Client: The target is the Roadblock/LAMTOR2 domain-containing protein from Thermofilum pendens, and the binder is a nanobody.
Target sequence: MSKPLVEIEELTTESVTKLLLSLGAERVAVFSEDWKLLFAHPTEEEGDSLKSIGASLSIFLDESSPWLFLRREERTVVLVKVEGAFIVVEGDIKPSDADLVVLLGRLLVE
Starting binder sequence: QVQLVETGGGLVQPGGSLRLSCTASGFTLSTYLNTWYRQAPGKQRELVAVILPGGDWTNYTDSVRGRFTISRDNTKNMVYLQMNSLKPEDTAVYYCNVAGGDSWGQGTQVTVSS

Predicted complex (target, then binder):
Amino acid sequence: MSKPLVEIEELTTESVTKLLLSLGAERVAVFSEDWKLLFAHPTEEEGDSLKSIGASLSIFLDESSPWLFLRREERTVVLVKVEGAFIVVEGDIKPSDADLVVLLGRLLVE
Amino acid sequence: QVQLVETGGGLVQPGGSLRLSCTASGFTLSTYLNTWYRQAPGKQRELVAVILPGGDWTNYTDSVRGRFTISRDNTKNMVYLQMNSLKPEDTAVYYCNVAGGDSWGQGTQVTVSS
């Protein structure tokens, strides 16, 4: 089922999350550098469930590759490292939308 | 029905400039996150530039940063991509869209060749 287009009156955590959902995200979480949950969608429990895969994948990040996109069949995890935080986005995200998902994920921290 | 129309493409020498335009029928572009993508033959479509509502934040893929500028004119319901210092690697069909949009226009061909 195609998702409706998202109108943005202002840039907020809520509107950025809606944009991510429109690109196929289903679960979104922001963690501190020591993996404490800072933000979650749709619930704290579902967001916190992304901790183990996010932490496991984070060992593959470095300064030149501060994000990664892992897709198997129709399930995708996007992990983004910014100063002070990790962002984990999970859902059915097309490879062509990876750059936009990374960019929107960063906006959740700012 | 939402239709997106891209114009302004063409053949240009390396180092040249082009300005692409994006218009939409059936809705107002200024309330959405507006995007430019491009697709070269044999490659997947890639993000080039994005502009947030209000125009106070823009971002670009690394290969075009400093050379391309996205902008909008809300009174004309238009979004633009100013492309300067063009390189052969910029050759592609360019498409505009809004975030989450699954309808694409025909695009506009940009060819950079010496």
């Amino acid at each position: 089922m195609s998702k409706p287009l998202v109108e943005i009156e202002e840039l907020t955590t809520e509107s950025v999350t809606k944009l991510l959902l429109s690109l196929g995200a289903e679960r979104v979480a922001v963690f501190s550098e020591d993996w404490k949950l800072l933000f979650a969608h749709p619930t704290e429990e579902e967001g916190d469930s992304l901790k183990s895969i996010g932490a496991s994948l984070s060992i593959f990040l470095d300064e030149s590759s501060p994000w990664l996109f892992l897709r198997r069949e129709e399930r995708t995890v996007v992990l983004v490292k910014v100063e002070g935080a990790f962002i984990v986005v999970e859902g059915d995200i097309k490879p062509s939308d990876a750059d936009l998902v990374v960019l929107l994920g960063r906006l959740l921290v700012e | 029905q939402v239709q997106l129309v891209e114009t302004g493409g063409g053949l240009v020498q390396p180092g040249g400039s082009l300005r692409l335009s994006c218009t939409a029928s059936g809705f107002t572009l200024s309330t959405y996150l507006n995007t430019w993508y491009r697709q070269a033959p044999g490659k997947q479509r890639e993000l080039v530039a994005v502009i947030l509502p209000g125009g106070d934040w823009t971002n670009y893929t690394d290969s075009v940063r400093g050379r391309f500028t996205i902008s909008r004119d809300n009174t004309k319901n238009m979004v633009y991509l100013q492309m300067n210092s063009l390189k052969p690697e910029d050759t592609a069909v360019y498409y505009c869209n809004v975030a989450g949009g699954d309808s694409w226009g025909q695009g506009t061909q940009v060819t950079v060749s010496s």
Structures and binding outcomes here are all computed by a model, not measured.

Client: The first step alters the starting design. Would valine in place of Trp57, with serine in place of Asp102, strengthen how the binder grips the target?

Consultant: No, a much weaker grip is predicted, so the starting design remains the running best. Trp57, in the binder's second binding loop, lies against the target's Leu103 and Leu107. Asp102, in the third loop, only grazes the target's Ser2. The model can't place the variant reliably, so its new contacts are unknown. One inference is that valine is too small to replace tryptophan's greasy surface, though the two changes aren't separated.

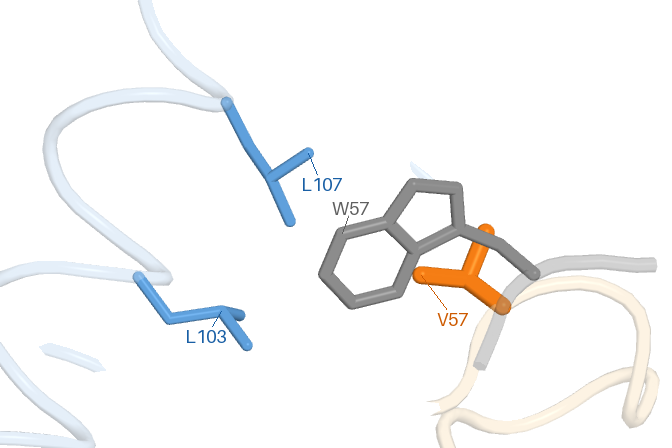
Valine in place of Trp57, with the old side chain in gray, the new one in orange and the target's Leu103 and Leu107 in blue. Throughout, dashed lines are the polar contacts of just the one model drawn; the text goes by what most predictions agree on, which may be fewer bonds.

Client: Is aspartate in place of Thr31, with valine in place of Ala99, likely to hurt the interaction?

Consultant: Yes, it likely does, by a clear but not drastic margin, and the running best stands. Thr31, in the first loop, packs against the target's Glu7 and pairs backbone to backbone with its Ile8. Ala99, in the third loop, has only faint contacts with target leucines. The variant's pose is uncertain. Aspartate would put a negative charge near negative Glu7, and that repulsion may contribute.

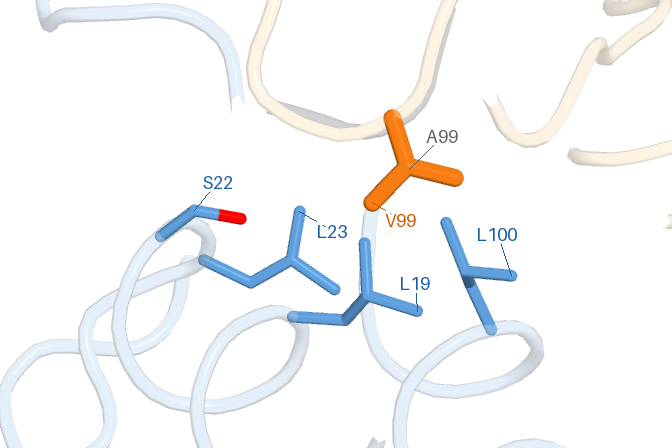
Valine in place of Ala99, shown near the target's Leu19, Ser22, Leu23 and Leu100.

Client: What's the binding outcome of serine in place of Gly100 and leucine in place of Gly101?

Consultant: A predicted reduction, again plain rather than large, so nothing carries forward. Both glycines sit in the third loop and lightly touch the target's Leu5; Gly100 also comes near Ser22 and Leu23. No dependable pose shows where the new side chains go. Glycine has no side chain, so perhaps there is little room for one at position 100.

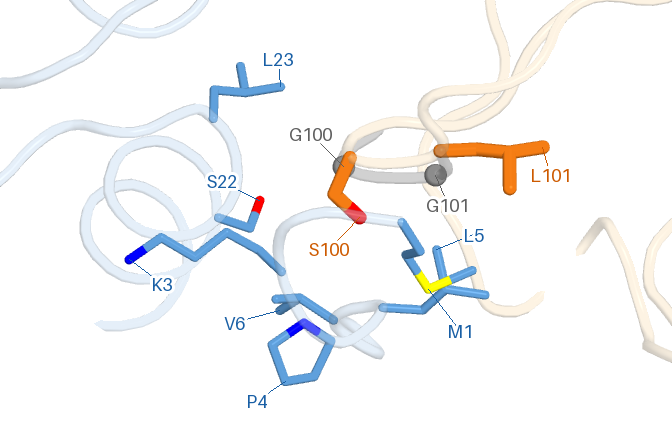
Serine in place of Gly100 and leucine in place of Gly101, near the target's Leu5, Ser22 and Leu23.

Client: Would glycine in place of Val50, with alanine in place of Pro53, strengthen the grip?

Consultant: No, the model expects it to weaken greatly, and the running best is unchanged. Both residues belong to the second loop: Val50 rests on the target's Leu103, and Pro53 on its Ile8. The variant's contacts can't be read with confidence. Both replacements are smaller, so lost nonpolar surface is a reasonable inference.

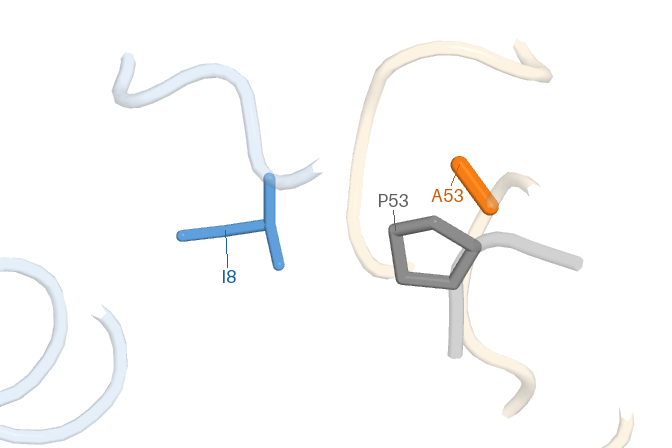
Alanine in place of Pro53, beside the target's Ile8.

Client: Is asparagine in place of Trp57, with threonine in place of Gly100, likely to hurt the interaction?

Consultant: Yes, severely, according to the prediction, and the design is set aside. Trp57 still covers Leu103 and Leu107 in the running best, while Gly100 makes only glancing contact. The altered interface isn't resolved. Asparagine is smaller and polar, which probably suits a pair of leucines poorly, but the threonine could share the blame.

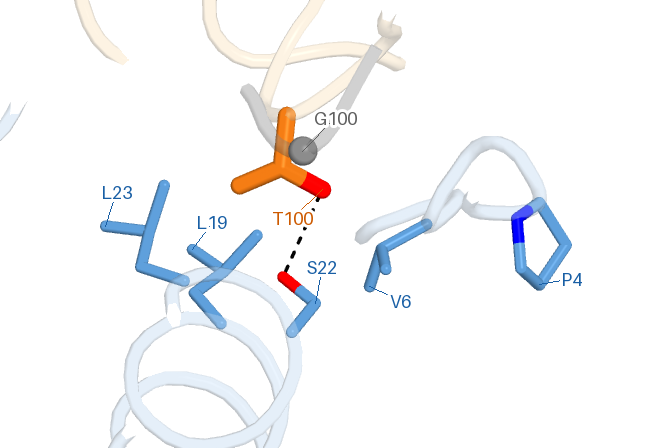
Threonine in place of Gly100, near the target's Leu19, Ser22 and Leu23.

Client: What's the binding outcome of phenylalanine in place of Leu52 and tyrosine in place of Trp57?

Consultant: An improvement, and a large one by prediction, so this becomes the running best. In the second loop, Leu52 touches only the target's Leu11; Phe52 reaches Ile8, Leu11, Leu19 and Leu107. Tyr57 gives up Leu103 but keeps Leu107 and adds Leu11. Nearby, the binder's Leu33 now packs on Leu19, and the backbone of Leu47 hydrogen-bonds to Asp99. A larger nonpolar ring at 52 plausibly covers more of this greasy patch, although the two changes arrive together.

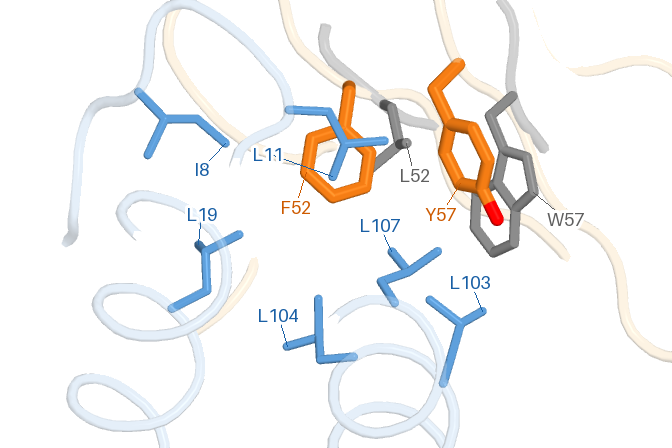
Phenylalanine in place of Leu52 and tyrosine in place of Trp57, with the target's Ile8, Leu11, Leu19 and Leu107.

Client: Would tryptophan in place of Phe52, tyrosine in place of Pro53 and phenylalanine in place of Gly100 strengthen the grip?

Consultant: No, it is predicted to be far weaker, and the running best keeps Phe52. That ring spans four nonpolar target residues, with Pro53 beside it on Ile8. The model finds no trustworthy arrangement for the variant. All three replacements are bulkier, so crowding is a possible cause, but none can be singled out.

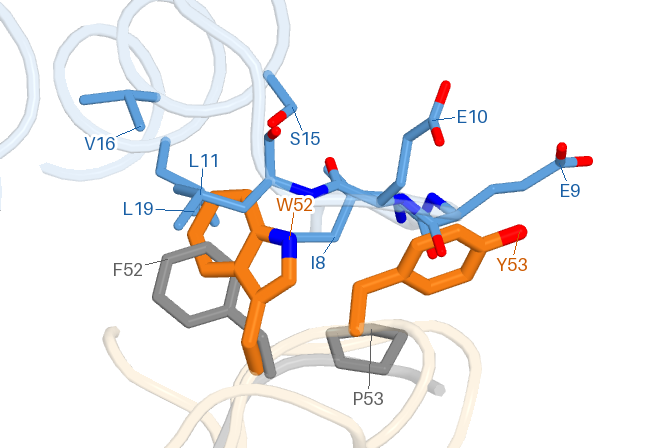
Tryptophan in place of Phe52 and tyrosine in place of Pro53, laid onto the earlier design's pose near the target's Ile8, Leu11 and Leu19.

Client: Is serine in place of Tyr32, with valine in place of Thr35 and threonine in place of Val98, likely to hurt the interaction?

Consultant: Yes, the predicted loss is large, and the running best holds. Tyr32, in the first loop, packs on the target's Leu5, Val6 and Glu7 and hydrogen-bonds to Glu7; Ser32 holds none of that. Thr98 also loses Val98's contact with Leu5. Val35 does gain contact with Leu100, but the binder shifts and Thr31 lets go of Glu7 and Ile8. Serine is probably too small to stand in for tyrosine.

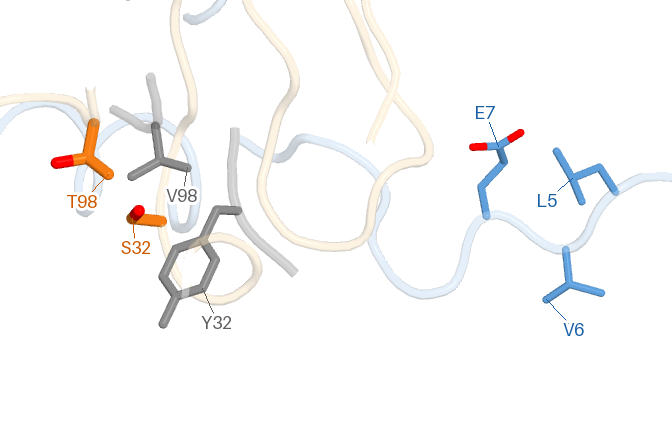
Serine in place of Tyr32 and threonine in place of Val98, near the target's Leu5, Val6 and Glu7.

Client: What's the binding outcome of methionine in place of Phe52 and phenylalanine in place of Tyr57?

Consultant: A large predicted reduction, leaving the running best in place. Met52 touches only Leu11, losing Ile8, Leu19 and Leu107. Phe57 also keeps Leu11 but loses Leu107. The shrunken nonpolar contact is a likely reason, and it involves both positions.

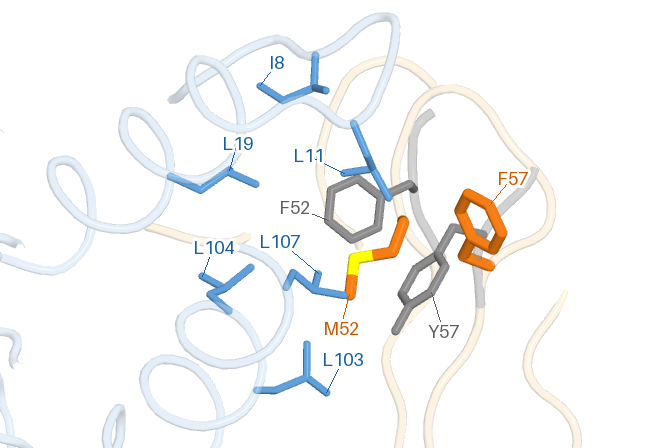
Methionine in place of Phe52 and phenylalanine in place of Tyr57, with the target's Ile8, Leu11, Leu19 and Leu107.

Client: Would leucine in place of Phe52, aspartate in place of Tyr57 and proline in place of Ala99 strengthen the grip?

Consultant: No, a far weaker one is predicted, and the changes are dropped. Leu52 keeps Leu11 and Leu107 but not Ile8 or Leu19, and Asp57 has no lasting contact. Pro99 does settle on Leu100, yet Tyr32 loses its hydrogen bond to Glu7 and Leu33 leaves Leu19. A charged aspartate is a poor match for leucines, which may explain part of the drop.

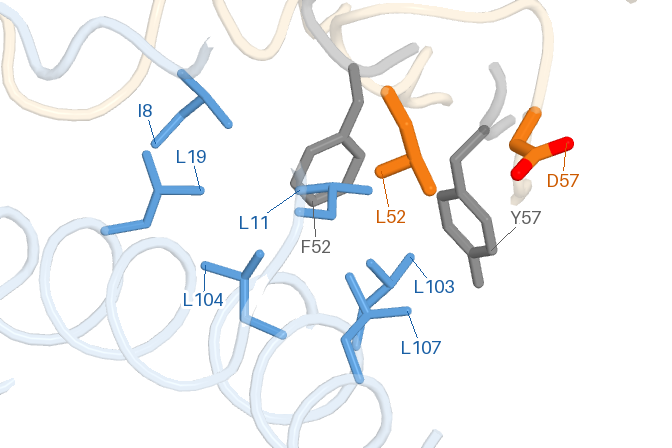
Leucine in place of Phe52 and aspartate in place of Tyr57, near the target's Ile8, Leu11, Leu19 and Leu107.

Client: Is tryptophan in place of Tyr32, with tyrosine in place of Asn59 and lysine in place of Gly100, likely to hurt the interaction?

Consultant: Yes, heavily, by the model's estimate, so the running best stays. Trp32 keeps Leu5 but loses Val6 and Glu7, including the hydrogen bond. Tyr59 still packs on Leu103, as Asn59 does, and Lys100 finds no stable partner. Phe52 also drops Ile8 while picking up Leu104. The lost Glu7 contacts may matter, but the changes aren't tested apart.

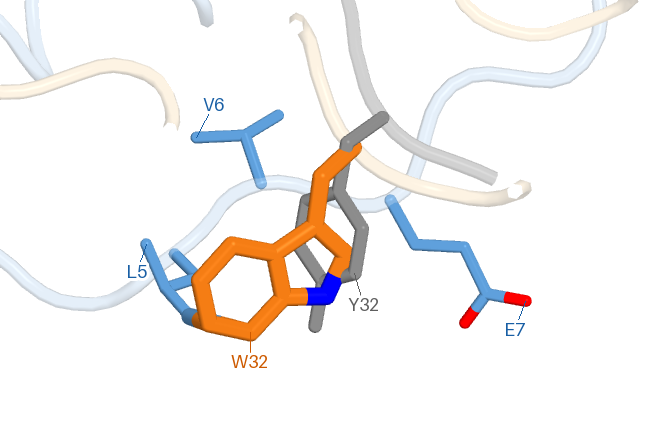
Tryptophan in place of Tyr32, beside the target's Leu5, Val6 and Glu7.

Client: What's the binding outcome of tyrosine in place of Phe52, serine in place of Val98 and threonine in place of Asp102?

Consultant: A reduction, predicted to be large; the running best is kept. There, Val98 packs on Leu5 and Asp102 forms a salt bridge with the target's Lys94. The variant's pose is too unsure to list contacts. Threonine carries no charge, so it can't keep that salt bridge, which is one plausible cost among three changes.

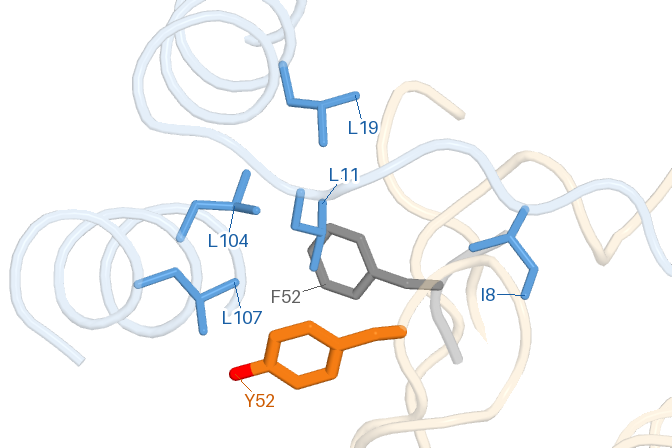
Tyrosine in place of Phe52, near the target's Ile8, Leu11, Leu19 and Leu107.

Client: Would leucine in place of Phe52, with serine in place of Gly101, strengthen the grip?

Consultant: No, the prediction is a much poorer grip, and Phe52 stays in the running best. Leu52 touches only Leu11, and Tyr57 loses its own contact with Leu11. Ser101 brushes Leu5 just as Gly101 does. The visible losses therefore centre on position 52, where leucine's smaller side chain probably covers less, though serine's effect isn't excluded.

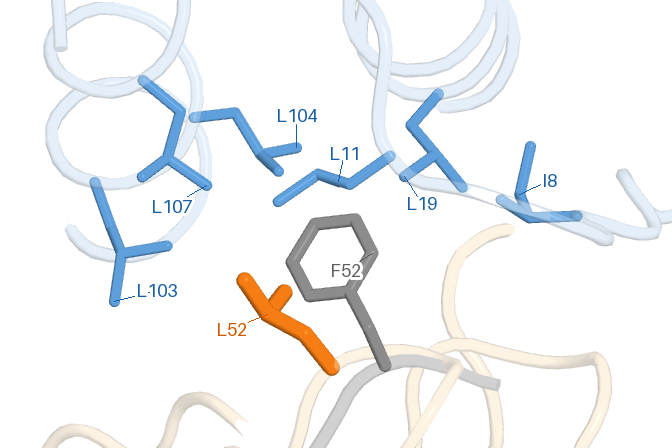
Leucine in place of Phe52, near the target's Ile8, Leu11, Leu19 and Leu107.

Client: Is serine in place of Leu33, with tyrosine in place of Val50 and leucine in place of Phe52, likely to hurt the interaction?

Consultant: Yes, the expected harm is large, and the running best is untouched. Leu33, in the first loop, packs on Leu19, while Val50 packs on Leu103. No firm pose emerges for the variant. Small, polar serine is an unlikely partner for Leu19, but the other two changes may be equally costly.

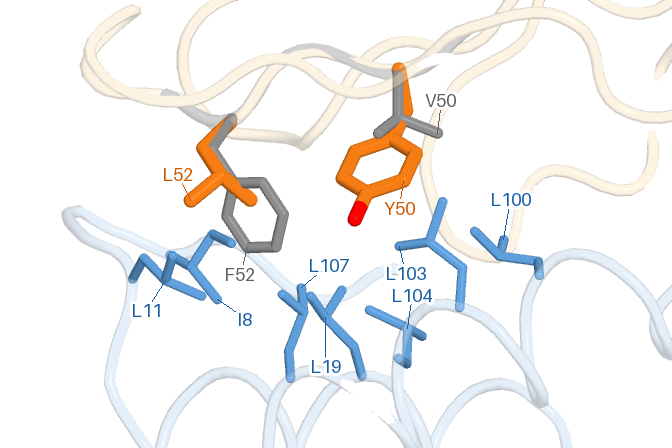
Tyrosine in place of Val50 and leucine in place of Phe52, laid onto the earlier design's pose near the target's Leu11, Leu19, Leu103 and Leu107.

Client: What's the binding outcome of serine in place of Gly55, serine in place of Asn59 and asparagine in place of Gly101?

Consultant: An improvement, plain rather than large in the prediction, and this is the new running best. Ser55, in the second loop, gains light contact with the target's Glu10 and Leu11, where Gly55 has none that lasts. Ser59 touches Leu103 less than Asn59 does, and Asn101 grazes Leu5 much as glycine does. These small differences don't really explain the gain, and no single change can claim it.

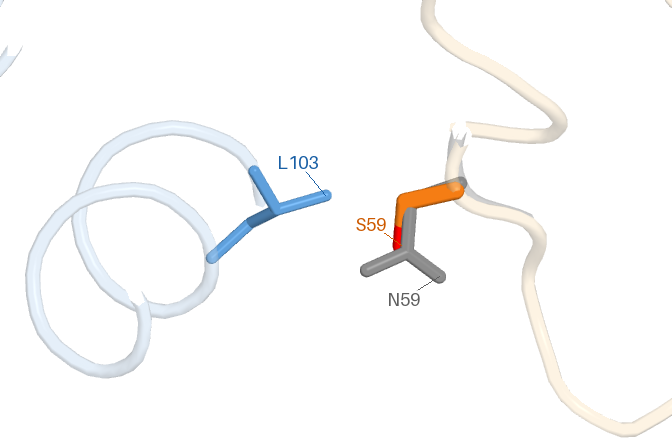
Serine in place of Asn59, beside the target's Leu103.

Client: Would histidine in place of Thr31, tyrosine in place of Phe52 and leucine in place of Pro53 strengthen the grip?

Consultant: No, it is predicted to weaken, clearly though not drastically, and the running best remains. His31 keeps its packing on Glu7 and backbone pairing with Ile8 but loses Thr31's hydrogen bond to Glu7. Tyr52 retains only Leu11, and Leu53 moves from Ile8 to Glu10. Asn101 gains firmer contact with Leu5. Tyrosine's polar hydroxyl may sit less comfortably in the greasy patch than phenylalanine does.

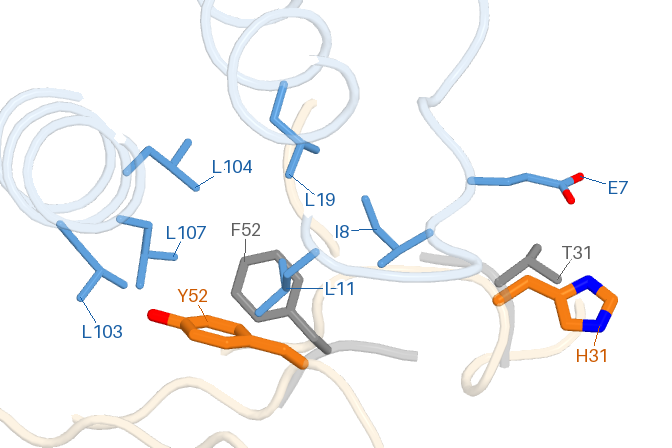
Histidine in place of Thr31 and tyrosine in place of Phe52, near the target's Glu7, Ile8, Leu11 and Leu19.

Client: Is aspartate in place of Thr31, with leucine in place of Phe52 and aspartate in place of Gly100, likely to hurt the interaction?

Consultant: Yes, badly, if the model is right, so none of it carries forward. Asp31 leaves Glu7 and Ile8 for Leu5, as like charges might lead one to expect. Leu52 loses Leu11 but keeps its other three partners. The binder shifts, with Asp100 and Tyr32 now against the target's Met1, and Tyr32 gives up Val6 and Glu7.

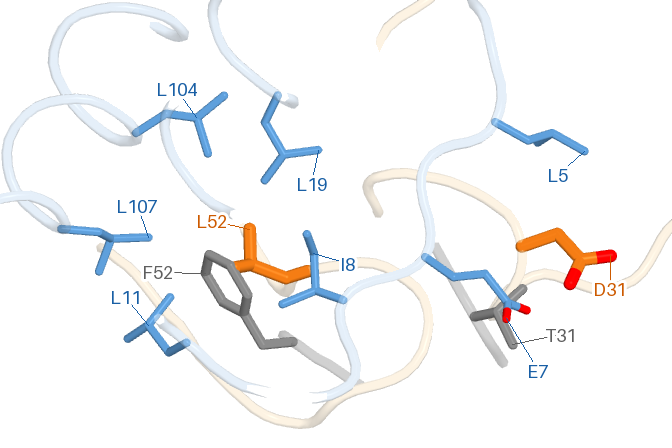
Aspartate in place of Thr31 and leucine in place of Phe52, near the target's Leu5, Glu7, Ile8 and Leu11.

Client: What's the binding outcome of leucine in place of Phe27, threonine in place of Tyr57 and methionine in place of Gly100?

Consultant: A large predicted reduction, and the running best stands. Phe27, in the first loop, packs on Leu5, and Tyr57 packs on Leu11 and Leu107. The variant can't be positioned with confidence. Threonine is much smaller than tyrosine, so lost coverage at 57 is a fair inference, not a proven cause.

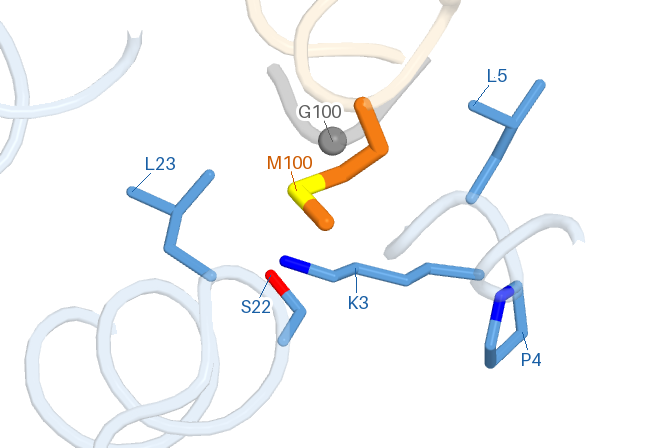
Methionine in place of Gly100, near the target's Leu5, Ser22 and Leu23.

Client: Which design is the overall best, and what does this target want from a binder?

Consultant: The best is the design carrying Phe52, Ser55, Tyr57, Ser59 and Asn101, predicted to bind far better than the start.
Best binder sequence: QVQLVETGGGLVQPGGSLRLSCTASGFTLSTYLNTWYRQAPGKQRELVAVIFPGSDYTSYTDSVRGRFTISRDNTKNMVYLQMNSLKPEDTAVYYCNVAGNDSWGQGTQVTVSS

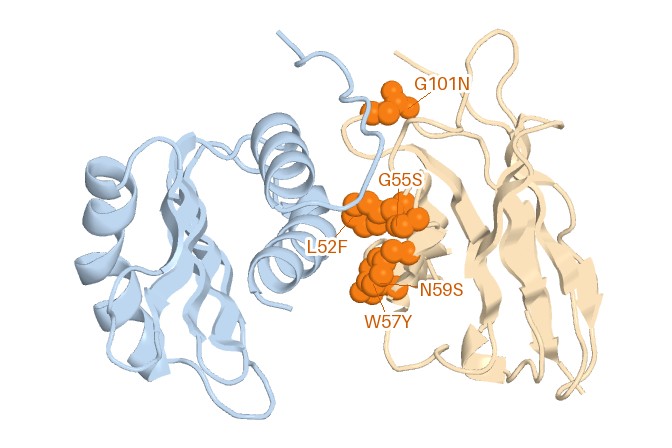
The whole complex, with the target in pale blue, the binder in pale orange and the side chains that differ from the start as orange spheres.

Consultant: The predictions favor a nonpolar centre. Phenylalanine at 52 suits the patch of Ile8, Leu11, Leu19 and Leu107; leucine, methionine, tyrosine and tryptophan all appear in weaker designs, always alongside other changes. Tyrosine at 57 is the best choice seen, and Val50, Pro53 and Leu33 add nonpolar contact around it.

At the edge, the predictions favor keeping Thr31 and Tyr32 by Glu7, Phe27 and Val98 on Leu5, and a negative charge at 102 to meet Lys94. They give reason to avoid aspartate at 31, next to Glu7, and at 57, among leucines. Gly100 is best left alone: every replacement there falls in a weaker design, though never by itself. Positions 55, 59 and 101 accept small polar residues as a set, but which of them helps remains open.